Reading a nanobody interface on dihydroneopterin aldolase

The starting design is a 113-residue nanobody that sits on 7,8-dihydroneopterin aldolase from a Dehalococcoidia bacterium, making most of its contacts through CDR3. Every structure and outcome here comes from computation, and none from experiment. Residues are numbered sequentially along each chain, without an antibody numbering scheme.

Target: MNPSDKIVLEGMQFYGYHGVHAEERVLGQSFIVDIEIVLDLRPAGLSDDIGDTLSYSVVYAIVKGEVEGPSKSLLESLAEGIAQKVISNDIVVSTTVRVRKANPPIKGAVVSTVGIEIYRTKNCDY

Starting nanobody: QVQLQESGGGLVQPGGSLRLSCAASGTSVVIYGMGWYRQAPGKERELVASILTDGYIKYAESVEGRFTISRDNVKNTLYLQMNSLKPEDTAMYYCRDFLYRSWGQGTQVTVSS

The predicted pose of the binder on its target:
């Protein structure tokens, strides 16, 4: 396996109600998700069989379902849910998930976005 | 995780029909895409038919026009209607989800007089 092989989805945007503040949970906001998924892409490249890879549309549906699903207080929890569903796929080696808020609720702050990025692998020691 | 259970196999005469079902439990996976595979004795498992998240359907050339894949998102169930069966269709048939890449236990289809 080539450890550099990856599936990449960047800039996925969904409306959600995650946050600790009441206005976030009531009014909602846009969330931007980026994901990289490490797996060996050669089997699907040779077979042309969707069952030998993790399709972009499945990844998109996972992210959409998590962001548009039940509200979380923390971006860390949201990102963790996405990562855990992705790494449950048996051919996935690891994933990097970034979740950002476009309108961060930080009083007085001058920032474009705030967010978190996590990395998870099947050989988790937690 | 998901558990997949195939049913509907059996012994059928050439030219006959069978309908396979694959019930998924544990989580709703049919909307993420699924496929039917088969394995004849001494052969590798091969894709027979697949249906993707967006509804795009693909068939193996050997079954196109004779087999029809479908799904019921409410029942979380995948189907394979097999018509005009031939002895060459004899195999163990498996369903597979494309989210977790899980396999069912399989259901035997035997086409013989």
């Amino acid at each position: 396996m080539n450890p550099s092989d990856k599936i990449v989805l960047e800039g996925m945007q969904f409306y959600g109600y995650h946050g600790v503040h009441a206005e976030e949970r009531v009014l909602g906001q846009s969330f931007i998700v980026d994901i990289e998924i490490v797996l060996d892409l050669r089997p699907a490249g040779l077979s042309d069989d969707i069952g030998d890879t993790l399709s972009y549309s499945v990844v998109y549906a996972i992210v959409k379902g998590e962001v548009e699903g039940p509200s979380k207080s923390l971006l860390e929890s949201l990102a963790e849910g996405i990562a855990q569903k992705v790494i449950s796929n048996d051919i996935v080696v690891s994933t990097t998930v970034r979740v950002r808020k476009a309108n961060p609720p930080i009083k007085g702050a001058v920032v474009s976005t705030v967010g978190i990025e996590i990395y998870r692998t099947k050989n988790c020691d937690y | 995780q998901v558990q997949l259970q195939e049913s509907g196999g059996g012994l059928v005469q050439p030219g006959g029909s069978l309908r396979l079902s694959c019930a998924a439990s544990g989580t709703s996976v049919v909307i993420y895409g699924m496929g039917w595979y088969r394995q004849a004795p001494g052969k590798e498992r091969e894709l027979v038919a697949s249906i993707l998240t967006d509804g795009y359907i693909k068939y193996a050339e050997s079954v196109e026009g004779r087999f029809t894949i479908s799904r019921d998102n409410v029942k979380n169930t995948l189907y394979l209607q097999m018509n005009s069966l031939k002895p060459e269709d004899t195999a163990m048939y498996y369903c597979r989800d494309f989210l977790y890449r899980s396999w069912g236990q399989g259901t035997q289809v035997t086409v013989s007089s």

In CDR3, Arg96 and Arg101 hydrogen-bond to the backbone of the target's Gly51, while Phe98 rests on Ile50 and Gly51. Arg101 also forms a salt bridge with target Asp90 and lies against Asn89 and Ile91. Leu99 packs on target Ile62 and makes a backbone hydrogen bond to Asn89. From CDR1, Tyr32 meets the target's Ala61, and from CDR2, Leu52 meets its Ile50.

Each step makes replacements in the parent, the best design so far, and is compared with it.

Step 1. What does L99E/R101G do to CDR3? Prediction: it scores below the parent, which stays. No reliable pose emerges, so new contacts cannot be read. Glutamate puts a charge where leucine meets the target's nonpolar Ile62, and glycine cannot bridge to Asp90. Either could be costly.

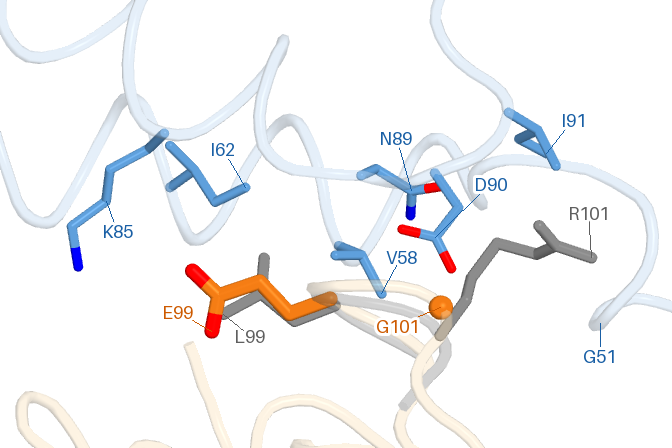
L99E/R101G near target Ile62, Asn89 and Asp90, with old side chains gray, new ones orange and target residues blue. Here and below, any dashes link polar atoms that lie close in one sampled model; only those that persist from model to model count as bonds in the text.

Step 2. How does R96H/Y100W fare in the same loop? Prediction: it scores level with the parent and is not kept. His96 loses the bond to target Gly51, while Trp100 settles on Ser88, which tyrosine only grazes. Binder Tyr32 gains contacts with Ile62 and Lys85, and Thr53 with Ala61. Gains and losses may cancel.

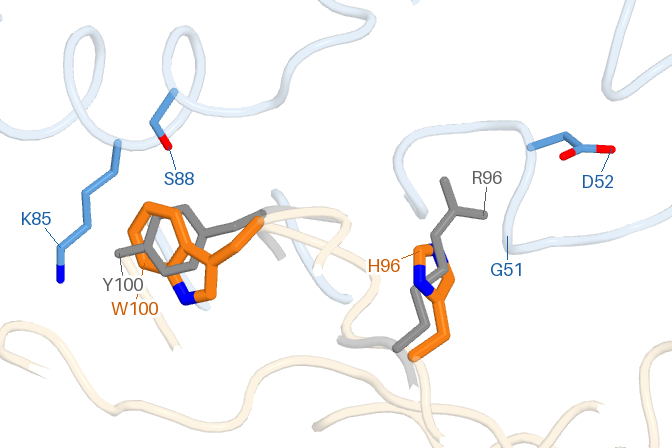
R96H/Y100W near target Gly51, Lys85 and Ser88.

Step 3. What about Y32F/L52E/T53V, across CDR1 and CDR2? Prediction: the result is roughly a tie, and the parent remains. The variant has no dependable pose, so the tie is weak evidence that the target tolerates these residues, particularly a charge in place of the leucine against its Ile50.

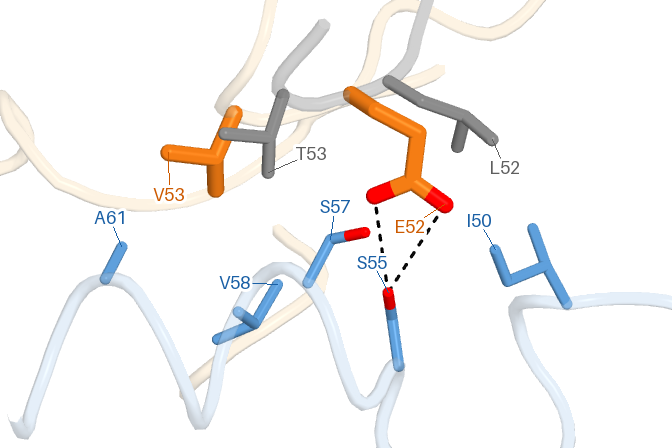
L52E and T53V near target Ile50, Ser57, Val58 and Ala61.

Step 4. Where does S28D/Y56I, also in CDR1 and CDR2, leave us? Prediction: it scores above the parent and takes its place. Neither position touches the target consistently, before or after. Binder Tyr32 gains packing on target Ile62, so the effect may be indirect.

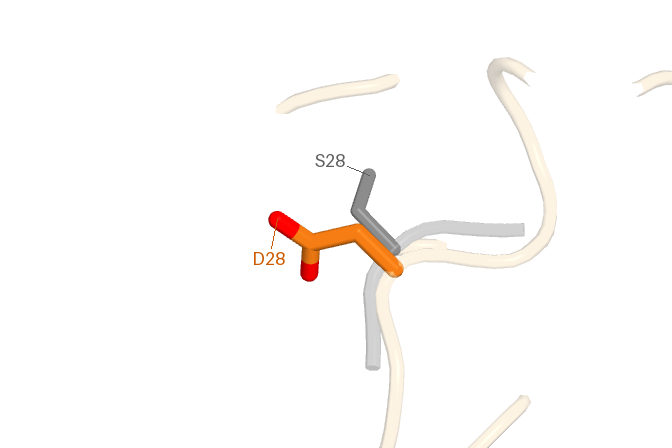
S28D, with no target residue close enough to draw.

Step 5. How does the interface respond to L52M/R96T? Prediction: this pair scores above the parent and is carried forward. The contacts do not explain why. Met52 trades packing on target Ile50 for light brushes with Ser55, Ser57 and Val58, and Thr96 gives up the bond to Gly51.

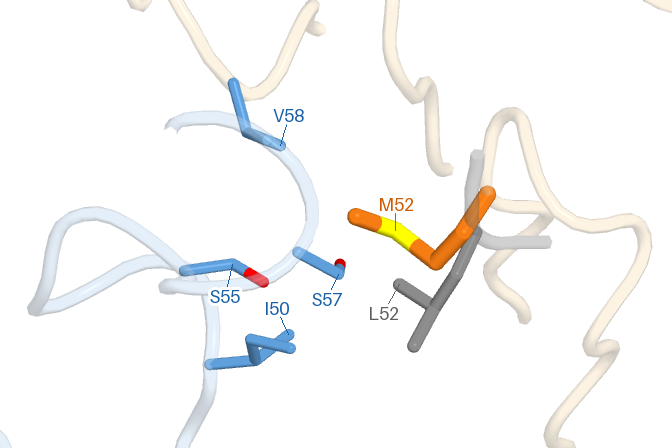
L52M near target Ile50, Ser55, Ser57 and Val58.

Step 6. What follows from T53M/D54Q, two neighbours in CDR2? Prediction: the design scores far below the parent and is dropped. Thr53 and Asp54 only skim the target's Ala61 and Ser57. Both replacements are longer, but without a trustworthy pose we cannot say whether crowding is responsible.

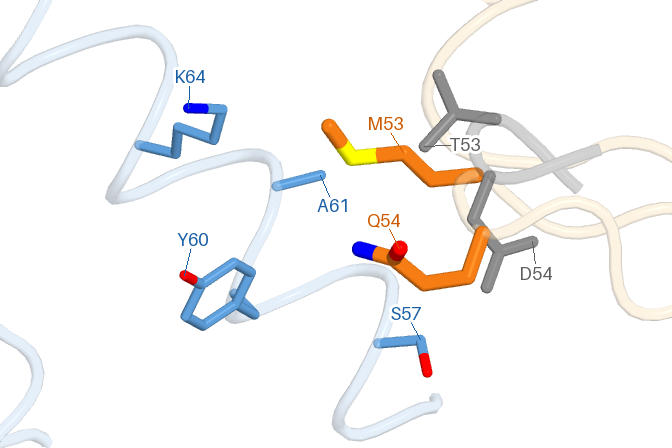
T53M/D54Q near target Ser57, Tyr60 and Ala61.

Step 7. And V29S/T53M, with a different partner for the methionine? Prediction: scoring above the parent, it becomes the new one. Met53 packs on target Ala61, whose small methyl group leaves room for a long, flexible, nonpolar neighbour. That plausibly helps, though Ser29 could contribute despite making no stable contact.

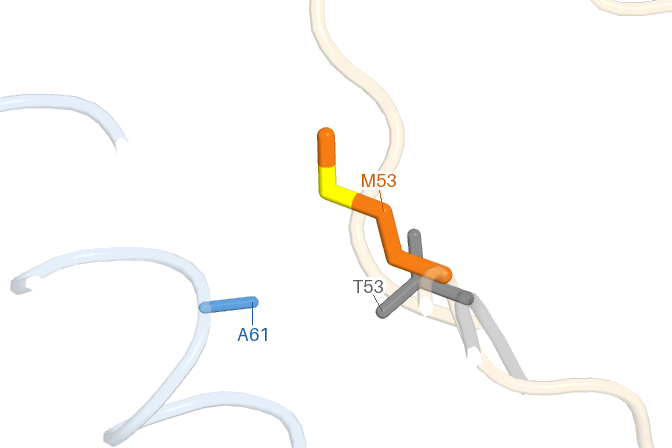
T53M beside target Ala61.

Step 8. What happens with Y32M/Y100W? Prediction: it scores far below the parent, which stands. No convincing pose is found. In the parent, Tyr32 lies against target Val58, Ala61, Ile62 and Lys85 and hydrogen-bonds to that lysine. Methionine offers neither the ring nor the hydroxyl. Since Trp100 was part of a tie in step 2, suspicion leans toward Met32.

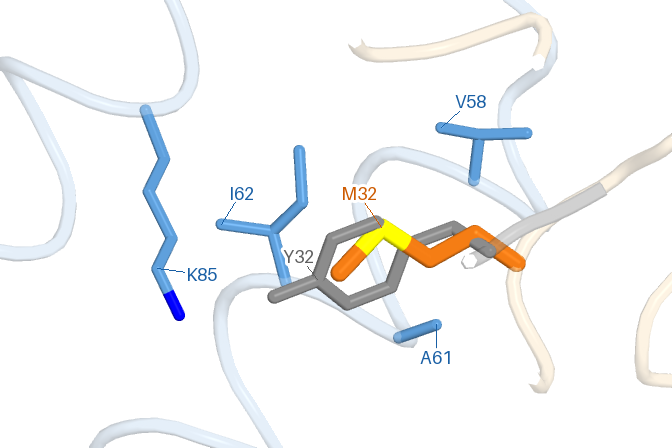
Y32M near target Val58, Ala61, Ile62 and Lys85.

Step 9. How does L99Q/R101G compare, with a neutral residue at 99? Prediction: far below the parent is where it scores, so it is discarded. The pose is again uncertain. Leu99 covers target Val58 and Ile62, a greasy surface likely to suit an amide poorly, and Gly101 again removes the salt bridge. The two effects cannot be separated.

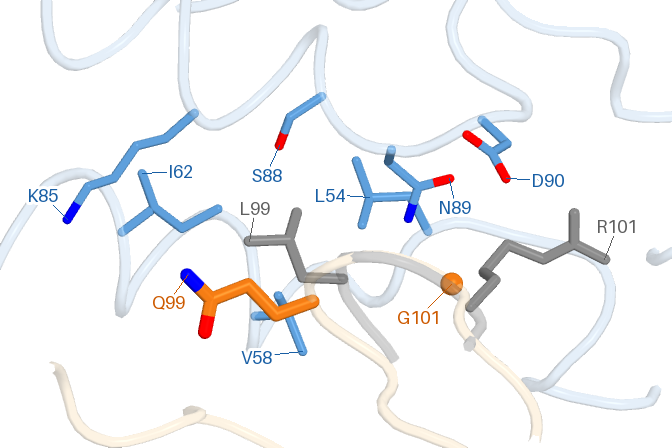
L99Q/R101G near target Val58, Ile62, Asn89 and Asp90.

Step 10. What comes of V30I/M52L, which restores the original residue at 52? Prediction: it scores below the parent and is set aside. Leu52 regains packing on target Ile50, and Ile30 just reaches Lys85. Methionine's wider, lighter reach toward Ser57 and Val58 may suit this surface better, but the contacts give no firm explanation.

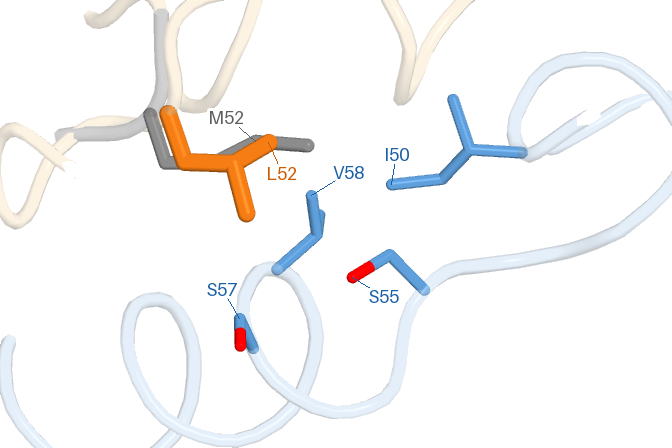
M52L near target Ile50, Ser55, Ser57 and Val58.

Step 11. What if F98L/L99Y exchanges the aromatic and aliphatic positions in CDR3? Prediction: the exchange scores far below the parent and is not adopted. The nanobody cannot be placed with confidence. Shape probably matters as well as hydrophobicity: a flat ring can lie over target Ile50 and Gly51, while a compact leucine fits against Val58 and Ile62.

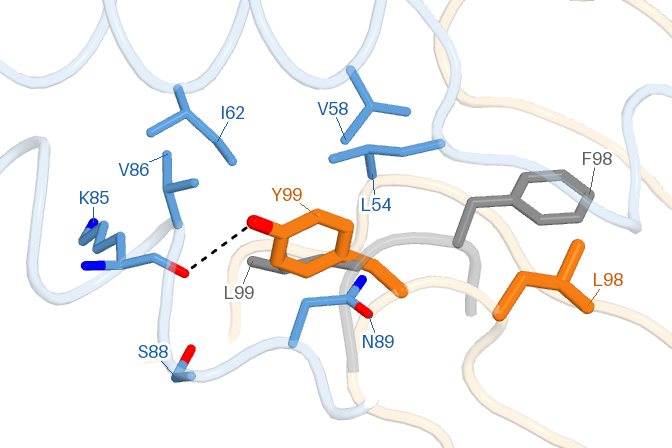
F98L/L99Y near target Val58, Ile62 and Asn89.

Step 12. Further along CDR3, what does Y100V/R101N bring? Prediction: the parent is retained, as this variant scores far below it. There is no reliable pose. Valine removes the ring resting on target Ser88. Asparagine can hydrogen-bond, but it is uncharged and probably too short to span Gly51 and Asp90 as arginine does.

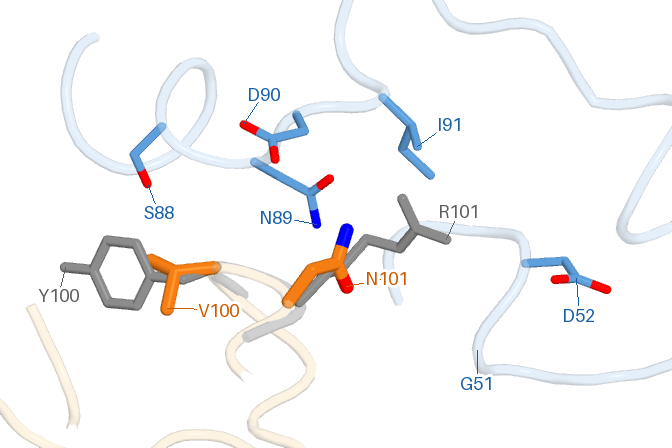
Y100V/R101N near target Gly51, Ser88 and Asp90.

Step 13. What do we get from M34W/D54Q/T96R, one replacement in each CDR? Prediction: the trio scores above the parent and succeeds it. Gln54 packs on target Ser57 and hydrogen-bonds to its backbone; an amide can donate such a bond, which aspartate normally cannot. Arg96 regains its bond to Gly51 and packs there, while framework Tyr37 loses its own bond to that glycine. Trp34 makes no lasting contact, and no single replacement can claim the gain. Met53 and Gln54 now coexist, so the result of step 6 seems to depend on its background.

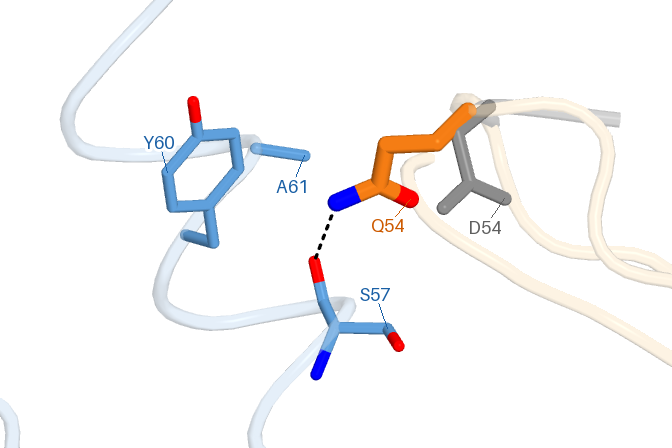
D54Q near target Ser57, Tyr60 and Ala61.

Step 14. How does the target receive I56L/F98W? Prediction: the variant scores far below the parent and goes no further. Trp98 keeps target Ile50 but trades Gly51 for Val58. Binder Met52 also shifts from Ile50 to Val58, Tyr37 loses its hydrogen bond and packing with target Asp49, and Leu56 loses a faint touch on Ser57. The larger ring may unsettle its neighbours.

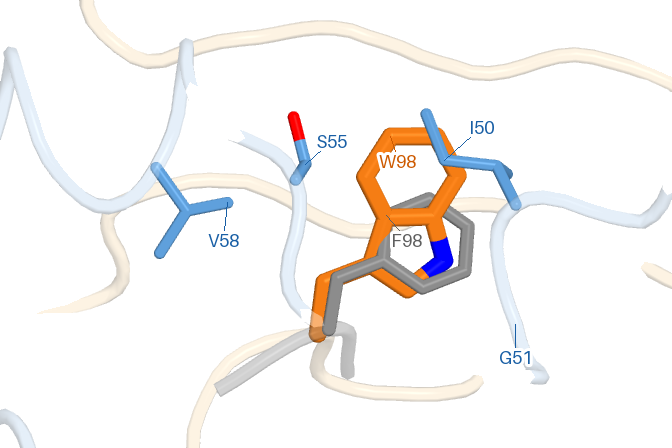
F98W near target Ile50, Gly51 and Val58.

Step 15. What is the effect of Y32F/R96Y? Prediction: it scores below the parent, which holds. Phe32 keeps all the packing but lacks the hydroxyl that bonds to target Lys85. Tyr96 bonds to Gly51 without packing on it, and binder Met52 leaves Ile50. New contacts from Tyr37 to Gly51 and Arg101 to Asn89 apparently do not compensate.

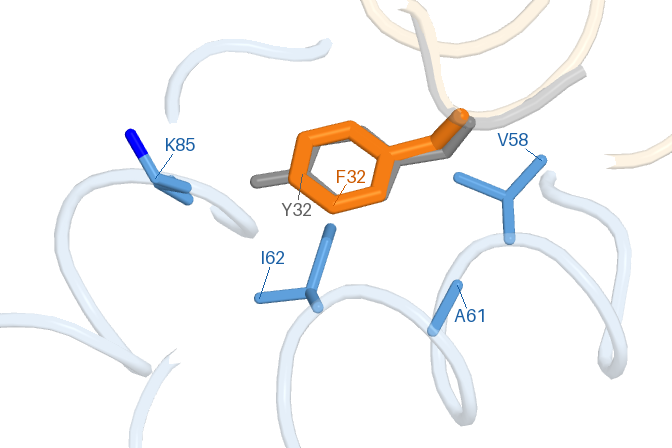
Y32F near target Val58, Ala61, Ile62 and Lys85.

Step 16. What happens when M52L/M53N/Q54D rewrites CDR2? Prediction: the rewrite scores below the parent and is left behind. Leu52 keeps target Ile50 and Asn53 still meets Ala61, but Ser57 loses its packing from both 52 and 54, along with the hydrogen bond. Binder Arg96 and Leu99 also lose some packing, though Arg101 gains Asn89. The looser hold on Ser57 is a plausible cause.

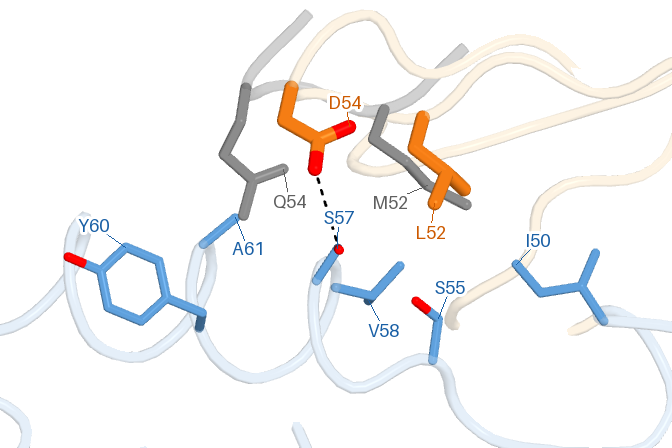
M52L and Q54D near target Ile50, Ser57 and Val58.

Step 17. Where does R96Q/F98Y land? Prediction: it scores below the parent, so neither replacement is kept. Tyr98 preserves the packing on target Ile50 and Gly51, and binder Arg101 gains Asn89, but the shorter Gln96 hardly reaches Gly51. The lost bond may matter here, although steps 2 and 5 give it up without a net cost.

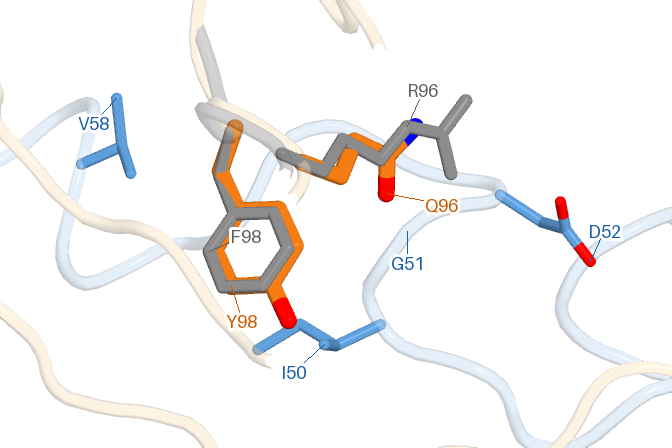
R96Q/F98Y near target Ile50, Gly51 and Asp52.

Step 18. What does Y32L/Q54S/R101T do across the three loops? Prediction: it scores far below the parent and is rejected. No credible pose remains. The replacements remove the side chains that bond to target Lys85, Ser57, Gly51 and Asp90, and their smaller substitutes probably cannot cover those distances.

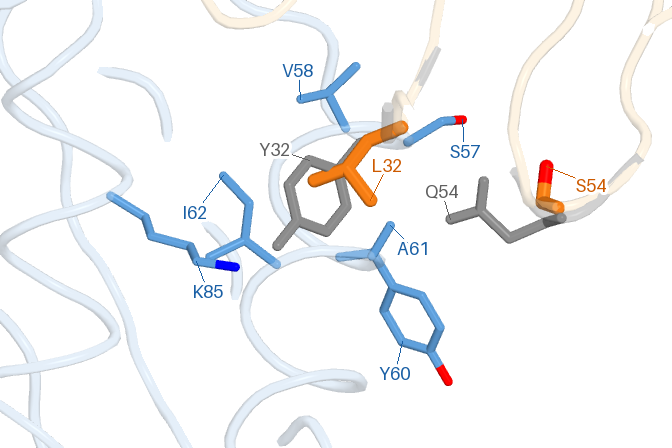
Y32L and Q54S near target Ser57, Ala61, Ile62 and Lys85.

The best design is the one from step 13. It carries S28D/V29S/M34W/L52M/T53M/D54Q/Y56I and scores far above the start, with moderate confidence in its predicted interface.

Final nanobody: QVQLQESGGGLVQPGGSLRLSCAASGTDSVIYGWGWYRQAPGKERELVASIMMQGIIKYAESVEGRFTISRDNVKNTLYLQMNSLKPEDTAMYYCRDFLYRSWGQGTQVTVSS

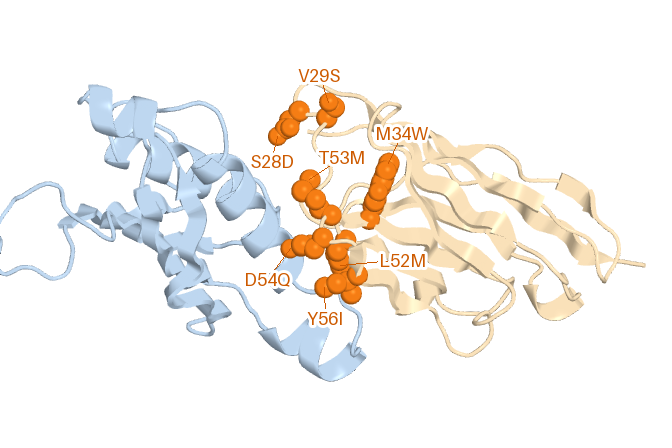
The final complex, with the target pale blue, the binder pale orange and side chains that differ from the start as orange spheres.

What does this target want from a binder? Because replacements always come in groups, the advice for each position is an inference. The predictions favor the original CDR3: Phe98 over target Ile50 and Gly51, a compact nonpolar Leu99 on Val58 and Ile62, an aromatic Tyr100 on Ser88, and a long, positive Arg101 linking Gly51 to Asp90. Arg96 adds a bond to Gly51, though its value varies with the background.

In CDR1 they favor Tyr32, with its ring on the target's helical surface and its hydroxyl bonded to Lys85. Asp28 forms a salt bridge with that lysine in the final model, a contact not evident when it first enters. In CDR2 they favor long, uncharged side chains: Met52 on target Ile50 and Ser57, Met53 on Ala61, and Gln54 bonded to the Ser57 backbone. Framework Tyr37 adds a hydrogen bond to target Asp49.

The predictions argue against shortening or neutralizing Arg101, putting polar or bulky residues at 99, changing the size of Phe98, and removing the ring of Tyr32.